The target is an MPN domain-containing protein from Leptospirillum, and the sequence used here may be a single domain of it. Its binding site combines the face of a helix, which carries both hydrophobic and positively charged side chains, with neighbouring loops and strands rich in aromatic residues.

Target sequence: MGLSGSRLLRTEVRLPETLAREILLHCQSVRPEEGCGLVASDSSGEPVAVLSVTNAFHFPVRYQMETREQFDAMKRLRREGWSLWAIFHSHPHSEPAPSPTDIRLAFYPDCYYLIAGLGTDPPVIRCFTIVDGVVSEASLKRVS

The starting design is a 63-residue minibinder: MKREIVRLAKEGLEKGNYEEVLRELFKKYRQEIPIHIPLEEALKNAKKVLELIADYFEEALAQ

Modelled complex:
Amino acid sequence: MGLSGSRLLRTEVRLPETLAREILLHCQSVRPEEGCGLVASDSSGEPVAVLSVTNAFHFPVRYQMETREQFDAMKRLRREGWSLWAIFHSHPHSEPAPSPTDIRLAFYPDCYYLIAGLGTDPPVIRCFTIVDGVVSEASLKRVS
Amino acid sequence: MKREIVRLAKEGLEKGNYEEVLRELFKKYRQEIPIHIPLEEALKNAKKVLELIADYFEEALAQ
Repeated sequence: MGLSGSRLLRTEVRLPETLAREILLHCQSVRPEEGCGLVASDSSGEPVAVLSVTNAFHFPVRYQMETREQFDAMKRLRREGWSLWAIFHSHPHSEPAPSPTDIRLAFYPDCYYLIAGLGTDPPVIRCFTIVDGVVSEASLKRVS
Repeated sequence: MKREIVRLAKEGLEKGNYEEVLRELFKKYRQEIPIHIPLEEALKNAKKVLELIADYFEEALAQ
């Protein structure tokens, strides 16, 4: 079973408002470092949980999920019957778009990549797909 | 392929050639290994990363 469950990537994507707020709260709480984590989907393909992860990298312009926490999160996904829906991180100051490093490290073409832009008030979340180095933006709809 | 990943990781842990084995695992099984870091970062703690890989896939095989 693949990490994302062989997901068909869509151009319009729905994210529950509660999960969006959870992502932003985590990312705001760790400023000026980049926040990061995973979003899990259930068997229907709907996002159901945010799994925030410690950023092990100490520089303010890069992130690296702490390794043990990453494995623990993926074990939890497996135990719950969940799939990887998205990997997220924040840009505290820069544009909320994938950097060249983000593109190079996009190892999982079947999940979404969320970038939380914290340089504006209110902050924003943008959603991208990255397949074979090709970046496309998906329209993210935060829903209640 | 999960059995091969466990076999390679455990052999590396027994022989102590952590970096060589981790390079092979990342080359062959990058999309199956559930960590979002580059190889050069994983190599800084190669033994620990191999232990985590083995543990992860052993648990998967037990299910």

Every structure and outcome that follows is computed, and no affinity has been measured.

In the starting model, the binder's loop from I33 to P38 runs across the site, with H36 among the target's Y63, M65, Q70, I87, L105 and Y108. Just before this loop, the binder's R30 reaches the target's F107 and Y108. The binder's fourth helix lies against the target helix, setting L52, I53 and Y56 on the target's F71 and bringing D55 and E59 to its positive charges. Each mutant is made from, and compared with, the best design so far, which we call the template. Replacements always refer to the binder.

We begin with E19K/R23K/H36P/I37G, for which predicted binding is weaker. Positions 19 and 23, in the binder's second helix, have no lasting contact with the target before or after. In the loop, H36 hydrogen bonds to the target's Y63, Q70 and L105, whereas proline only rests against Q64, T67 and Q70. Glycine also gives up most of I37's contact with the target's Q64. Proline cannot donate a hydrogen bond, so position 36 is a likely cause, although the replacements are not tested separately.

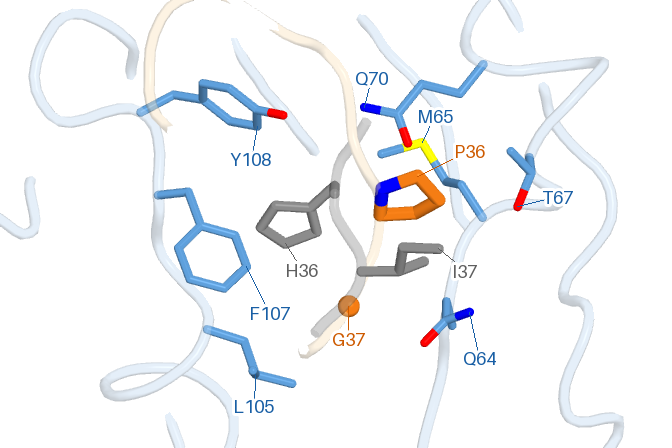
H36P and I37G near the target's Q64, T67, Q70 and L105, with old side chains in gray, new ones in orange and target residues in blue. The close-ups each come from a single predicted structure, whose polar contacts are dashed; only those that persist from model to model count as bonds in the text.

The single replacement Y56Q makes predicted binding much weaker. In the template, this tyrosine in the fourth helix lies against the target's F71, M74, K75 and R78. With glutamine, the binder cannot be placed reliably at all. A broad aromatic ring can cover both hydrophobic residues and the carbon stems of lysine and arginine, and a smaller, polar amide probably cannot do that job.

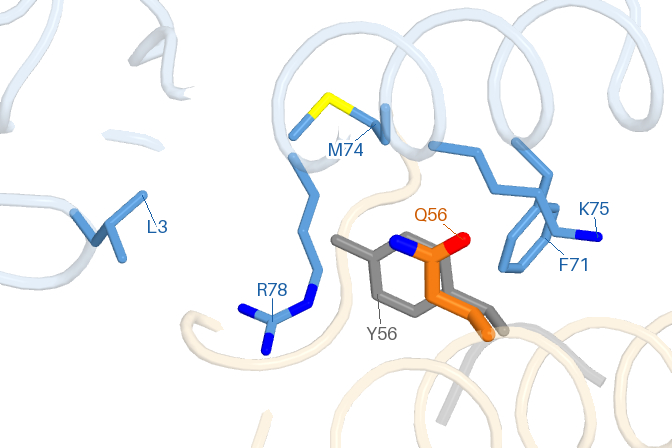
Y56Q beside the target's F71, M74, K75 and R78.

Predicted binding is also much weaker for R30F/Q31T/Y56Q/E59T, again with no dependable model of the complex. The mutant removes R30's hydrogen bond to the target's Y108 and E59's salt bridges to its K75 and R78, while Q31 has little contact to lose. Since Y56Q alone does comparable damage, we learn little about the other replacements.

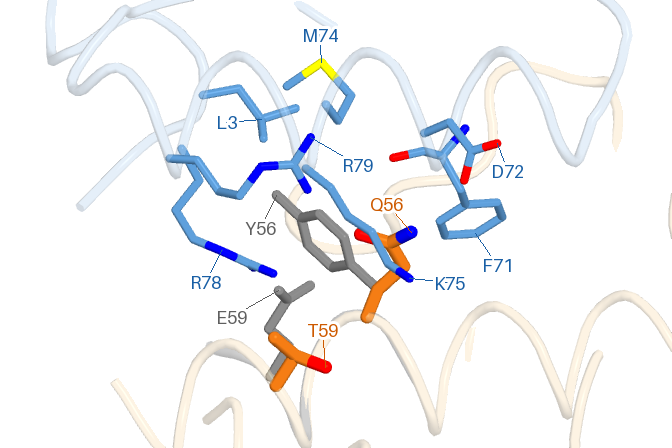
Y56Q and E59T, with the mutant laid onto the template's pose, near the target's F71, K75 and R78.

With Q31L/E41T/V49L/L52F, predicted binding is weaker. Position 31 stays at the fringe of the site, and T41, in the third helix, touches the target's Q64 as the glutamate does. In the fourth helix, L49 reaches the target's F71, and F52 meets the same T67, R68 and F71 as the leucine. The binder's H36 loses some contact with the target's L105. Extra bulk may disturb the fit between the helices, but the contacts offer no clear explanation.

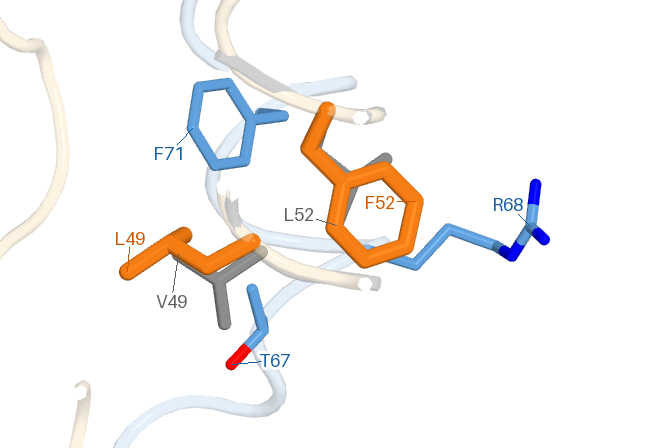
L52F and V49L facing the target's T67, R68 and F71.

R30W/Q31I/P38M/E41L gives much weaker predicted binding, and the binder's position becomes uncertain. In the template, R30 meets the target's F107 and Y108, P38 meets L105, and E41 meets Q64. The mutant trades three polar side chains and a rigid proline for large hydrophobic ones. Any of these could be responsible, but adding hydrophobic surface is evidently not enough by itself.

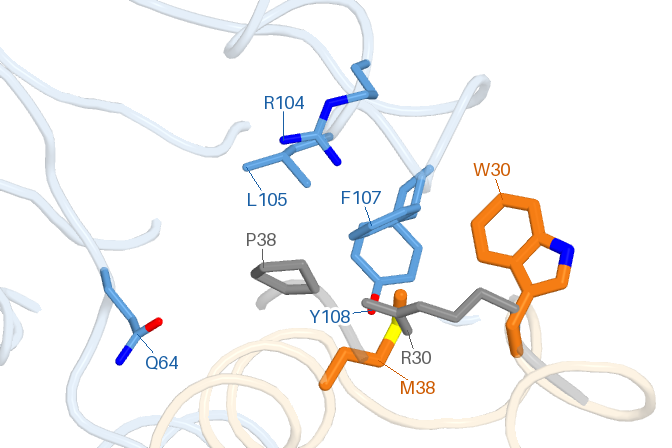
R30W and P38M, with the mutant superimposed on the template's pose, near the target's L105, F107 and Y108.

I35T leaves predicted binding about the same. This loop isoleucine sits against the target's Q70 and F71, with its backbone hydrogen bonded to Y108. Threonine keeps the F71 contact and the backbone bond, touches T67 and hydrogen bonds to Q70. Elsewhere, gains and losses may cancel: the binder's E59 finds the target's R79, for instance, while R30 loses its bond to Y108. Both threonine and isoleucine branch at the beta carbon, which may let one stand in for the other. The starting design remains the template.

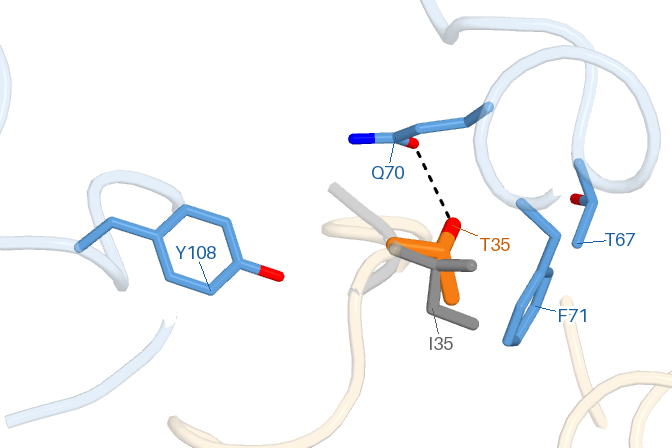
I35T among the target's T67, Q70, F71 and Y108.

For H36Q, predicted binding is stronger. Glutamine preserves the histidine's hydrogen bonds to the target's Y63 and to the backbone of L105, along with the bond from its own backbone to Q70. It still touches the target's I87 and now meets F107, although the ring's close packing with Y63, M65, L105 and Y108 is gone. A flexible amide, able to both donate and accept hydrogen bonds, may satisfy this pocket more comfortably than a rigid ring. This mutant becomes the template.

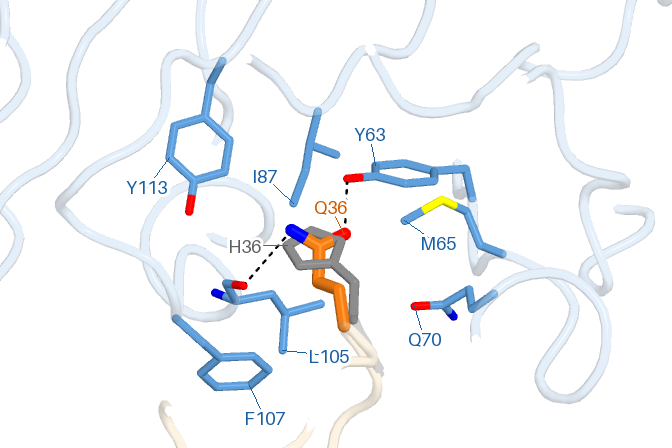
H36Q surrounded by the target's Y63, Q70, I87, L105 and F107.

V49I strengthens predicted binding. The valine, in the fourth helix, makes no persistent contact in the template, whereas isoleucine reaches the target's T67. One extra carbon probably fills a small gap between the helices. The gain comes even though the binder's Q36 loses its hydrogen bond to the backbone of the target's L105. V49I is carried forward alongside H36Q.

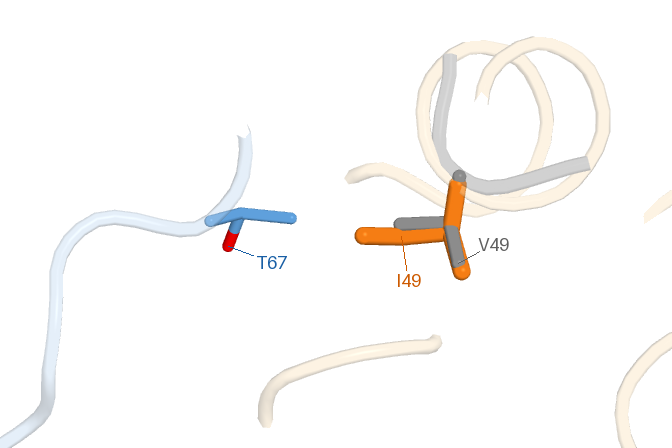
V49I next to the target's T67.

Predicted binding is weaker with I35M. Methionine retains the contact with the target's F71 and the backbone bond to Y108, and shifts from Q70 to T67. Around it, some contacts form, but the binder's Q36 leaves the target's F107 and I49 leaves T67. The longer, unbranched side chain may hold the loop less firmly or compete with I49 for space.

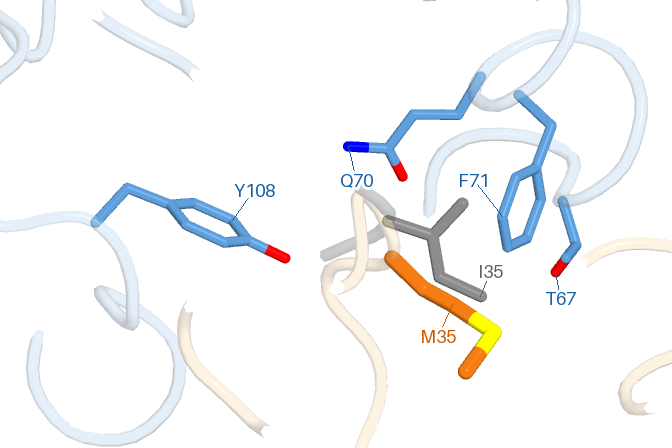
I35M with the target's T67, Q70, F71 and Y108.

I35V makes no appreciable difference to predicted binding. Valine keeps the isoleucine's contacts with the target's Q70, F71 and Y108 and adds T67. The binder's Q36 regains its bond to the target's L105 backbone, while R30 loses its bond to Y108. As with threonine, a compact, beta-branched residue appears sufficient here. The template keeps I35.

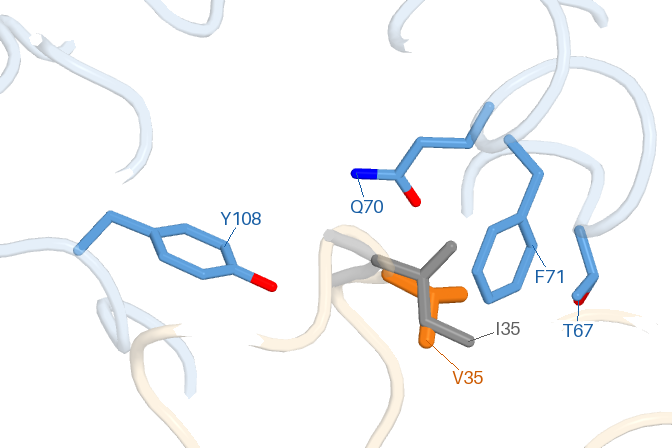
I35V alongside the target's T67, Q70, F71 and Y108.

The mutant R30M/P34S/D55Q/Q63R has much weaker predicted binding and no trustworthy binding geometry. In the template, the loop's P34 nestles against the target's L3, F71 and M74, a hydrophobic patch that serine should suit poorly. The mutant also removes R30's hydrogen bond to the target's Y108 and D55's salt bridge to K75. At the binder's C-terminus, it puts an arginine where glutamine touches the target's R78, inviting repulsion. We cannot divide the blame among these changes.

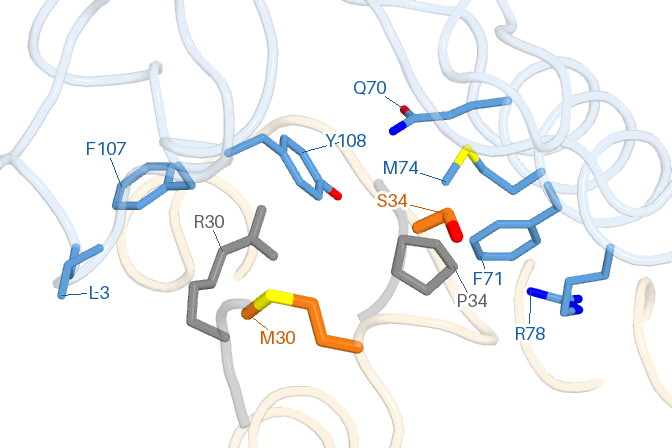
P34S and R30M shown with the target's L3, F71, M74, F107 and Y108.

Q31D/E32F/P34L/E59R is likewise predicted to bind much more weakly, and its placement is unreliable. In the template, Q31 touches the target's P109, and E32 only grazes the target's N-terminus. Leucine keeps position 34 hydrophobic but lacks proline's backbone constraint, while E59R turns a salt-bridge partner of the target's R78 into a like charge. Either is a plausible cause, and neither is isolated.

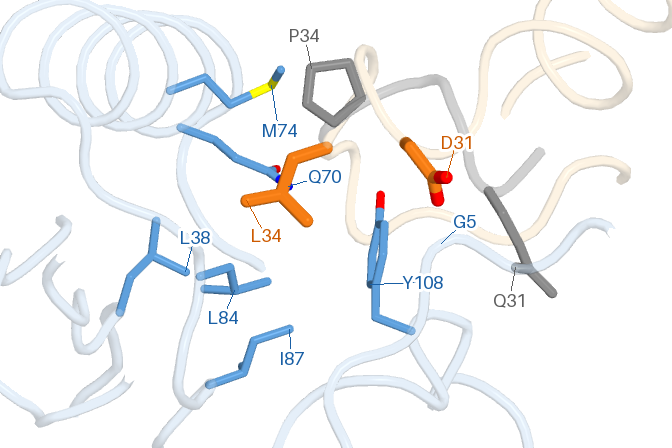
P34L and Q31D shown with the target's Q70, M74, I87 and Y108.

With K27R, predicted binding is essentially unchanged. Neither side chain at this position in the second helix stays in contact with the target, and the positive charge is conserved, so little effect is to be expected. The template keeps its lysine.

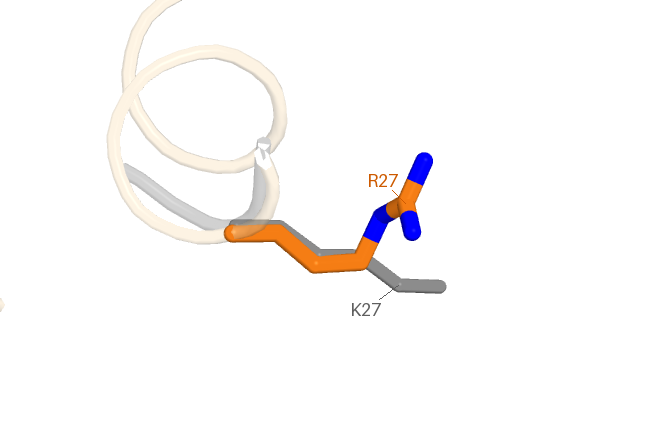
K27R, with no target residue close enough to be drawn.

I35F makes predicted binding much weaker. Phenylalanine keeps the contacts with the target's Q70 and F71 and the backbone bond to Y108, and it even reaches M74. The contacts alone therefore do not explain the loss. Taken with the threonine, valine and methionine mutants, it suggests that a ring is too bulky for this part of the loop, however many neighbours it touches.

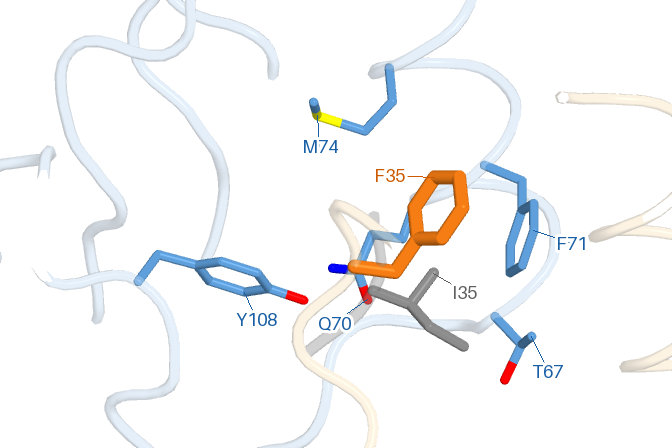
I35F among the target's Q70, F71, M74 and Y108.

K28R/I35V/P38S/E41D yields stronger predicted binding. Position 28, in the second helix, stays clear of the target. V35 sits against the target's T67 and F71, and S38 gives up most of the proline's contact with L105. Where E41 leans on the target's F57 and Q64, the shorter aspartate forms a salt bridge with R62 and a hydrogen bond with Q64. The binder's Q36 also settles against the target's Y63 and M65 and recovers its bond to the L105 backbone. Since I35V alone is neutral, the new polar contacts of D41 are an attractive explanation, but the gain belongs to the combination. All four replacements enter the template.

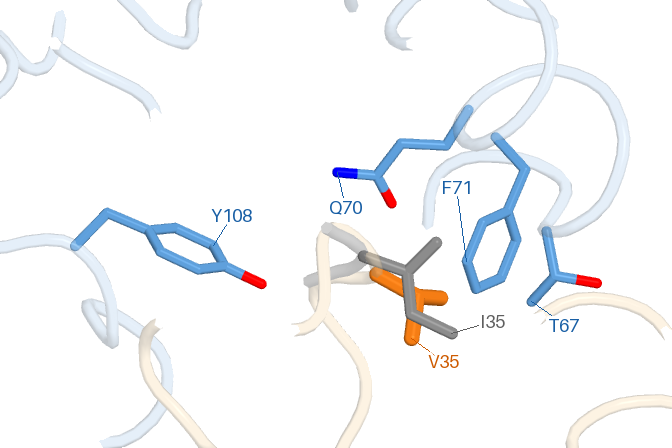
I35V, one of this mutant's replacements, beside the target's T67, Q70, F71 and Y108.

Predicted binding is much weaker for V35W. Tryptophan keeps the valine's contacts with the target's T67, F71 and Y108 and adds a hydrogen bond to Q70. However, its neighbours in the loop lose ground: the binder's P34 parts from the target's L3, and Q36 packs less closely with Y63. As with phenylalanine, a large ring probably strains the fit of the loop.

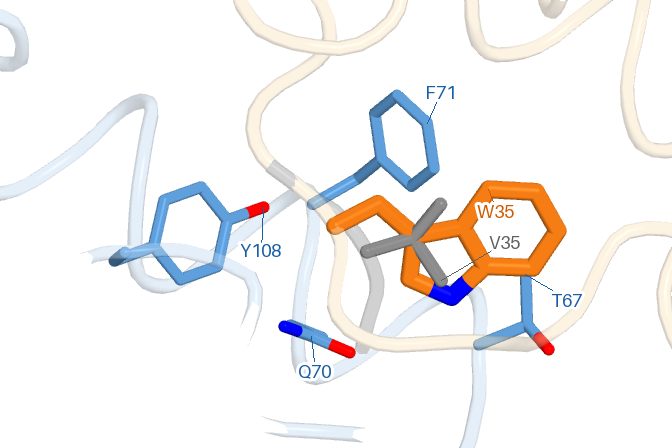
V35W with the target's T67, Q70, F71 and Y108.

R30A/Y56G/E59K/A60E also leads to much weaker predicted binding. The binder adopts a different pose, with A30 bonding through its backbone to the target's R78, away from the F107 and Y108 that arginine contacts. G56 only brushes the target's T67 and F71, K59 lacks the glutamate's salt bridges to R78 and R79, and E60 pairs with K75 where alanine touched R78. Losing the tyrosine could be enough, judging by Y56Q, although the other replacements may contribute.

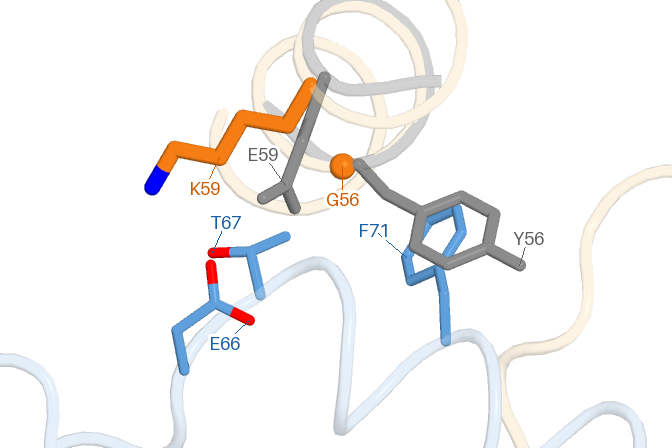
Y56G and E59K, with the template laid onto the mutant's pose, near the target's E66, T67 and F71.

The best design overall carries K28R/I35V/H36Q/P38S/E41D/V49I. Its predicted binding is much stronger than that of the starting design, and its interface is modelled with confidence.

Final sequence: MKREIVRLAKEGLEKGNYEEVLRELFKRYRQEIPVQISLEDALKNAKKILELIADYFEEALAQ

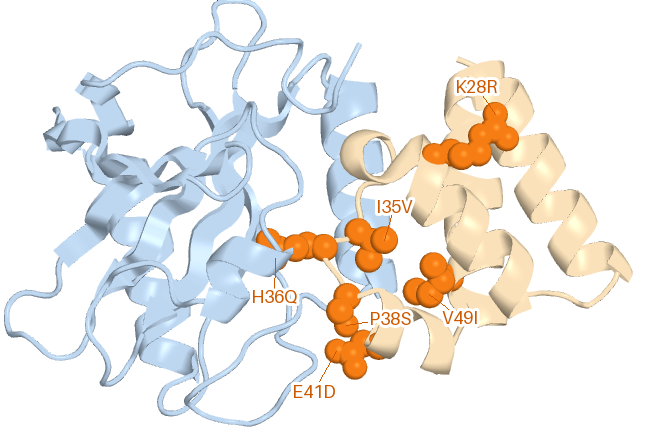
The final complex, with the target in pale blue, the binder in pale orange and the side chains that differ from the start as orange spheres.

The predictions favor a binder that fits a loop into the site and lays a helix beside it. In the loop, they prefer glutamine at 36, hydrogen bonding to the target's Y63 and L105 backbone. Position 35 suits a compact, beta-branched residue (valine, isoleucine or threonine) next to the target's F71, with the backbone at 33 and 35 bonded to Y108. In the helix, they favor tyrosine at 56, spread across the target's F71, M74, K75 and R78, and isoleucine at 49, reaching T67, with the binder's L52 and I53 completing the hydrophobic face.

Other preferences are less certain because they rest on combined replacements. The favored design keeps R30 against the target's F107 and Y108, and P34 against its L3, F71 and M74. It also offers acidic side chains to the target's positive charges: D41 to R62, D55 to K75, and E59 to R78 and R79.

The predictions argue most clearly against methionine or an aromatic ring at 35 and against giving up the tyrosine at 56. More tentatively, they discourage proline at 36, a positive charge at 59, and adding hydrophobic bulk at several positions at once.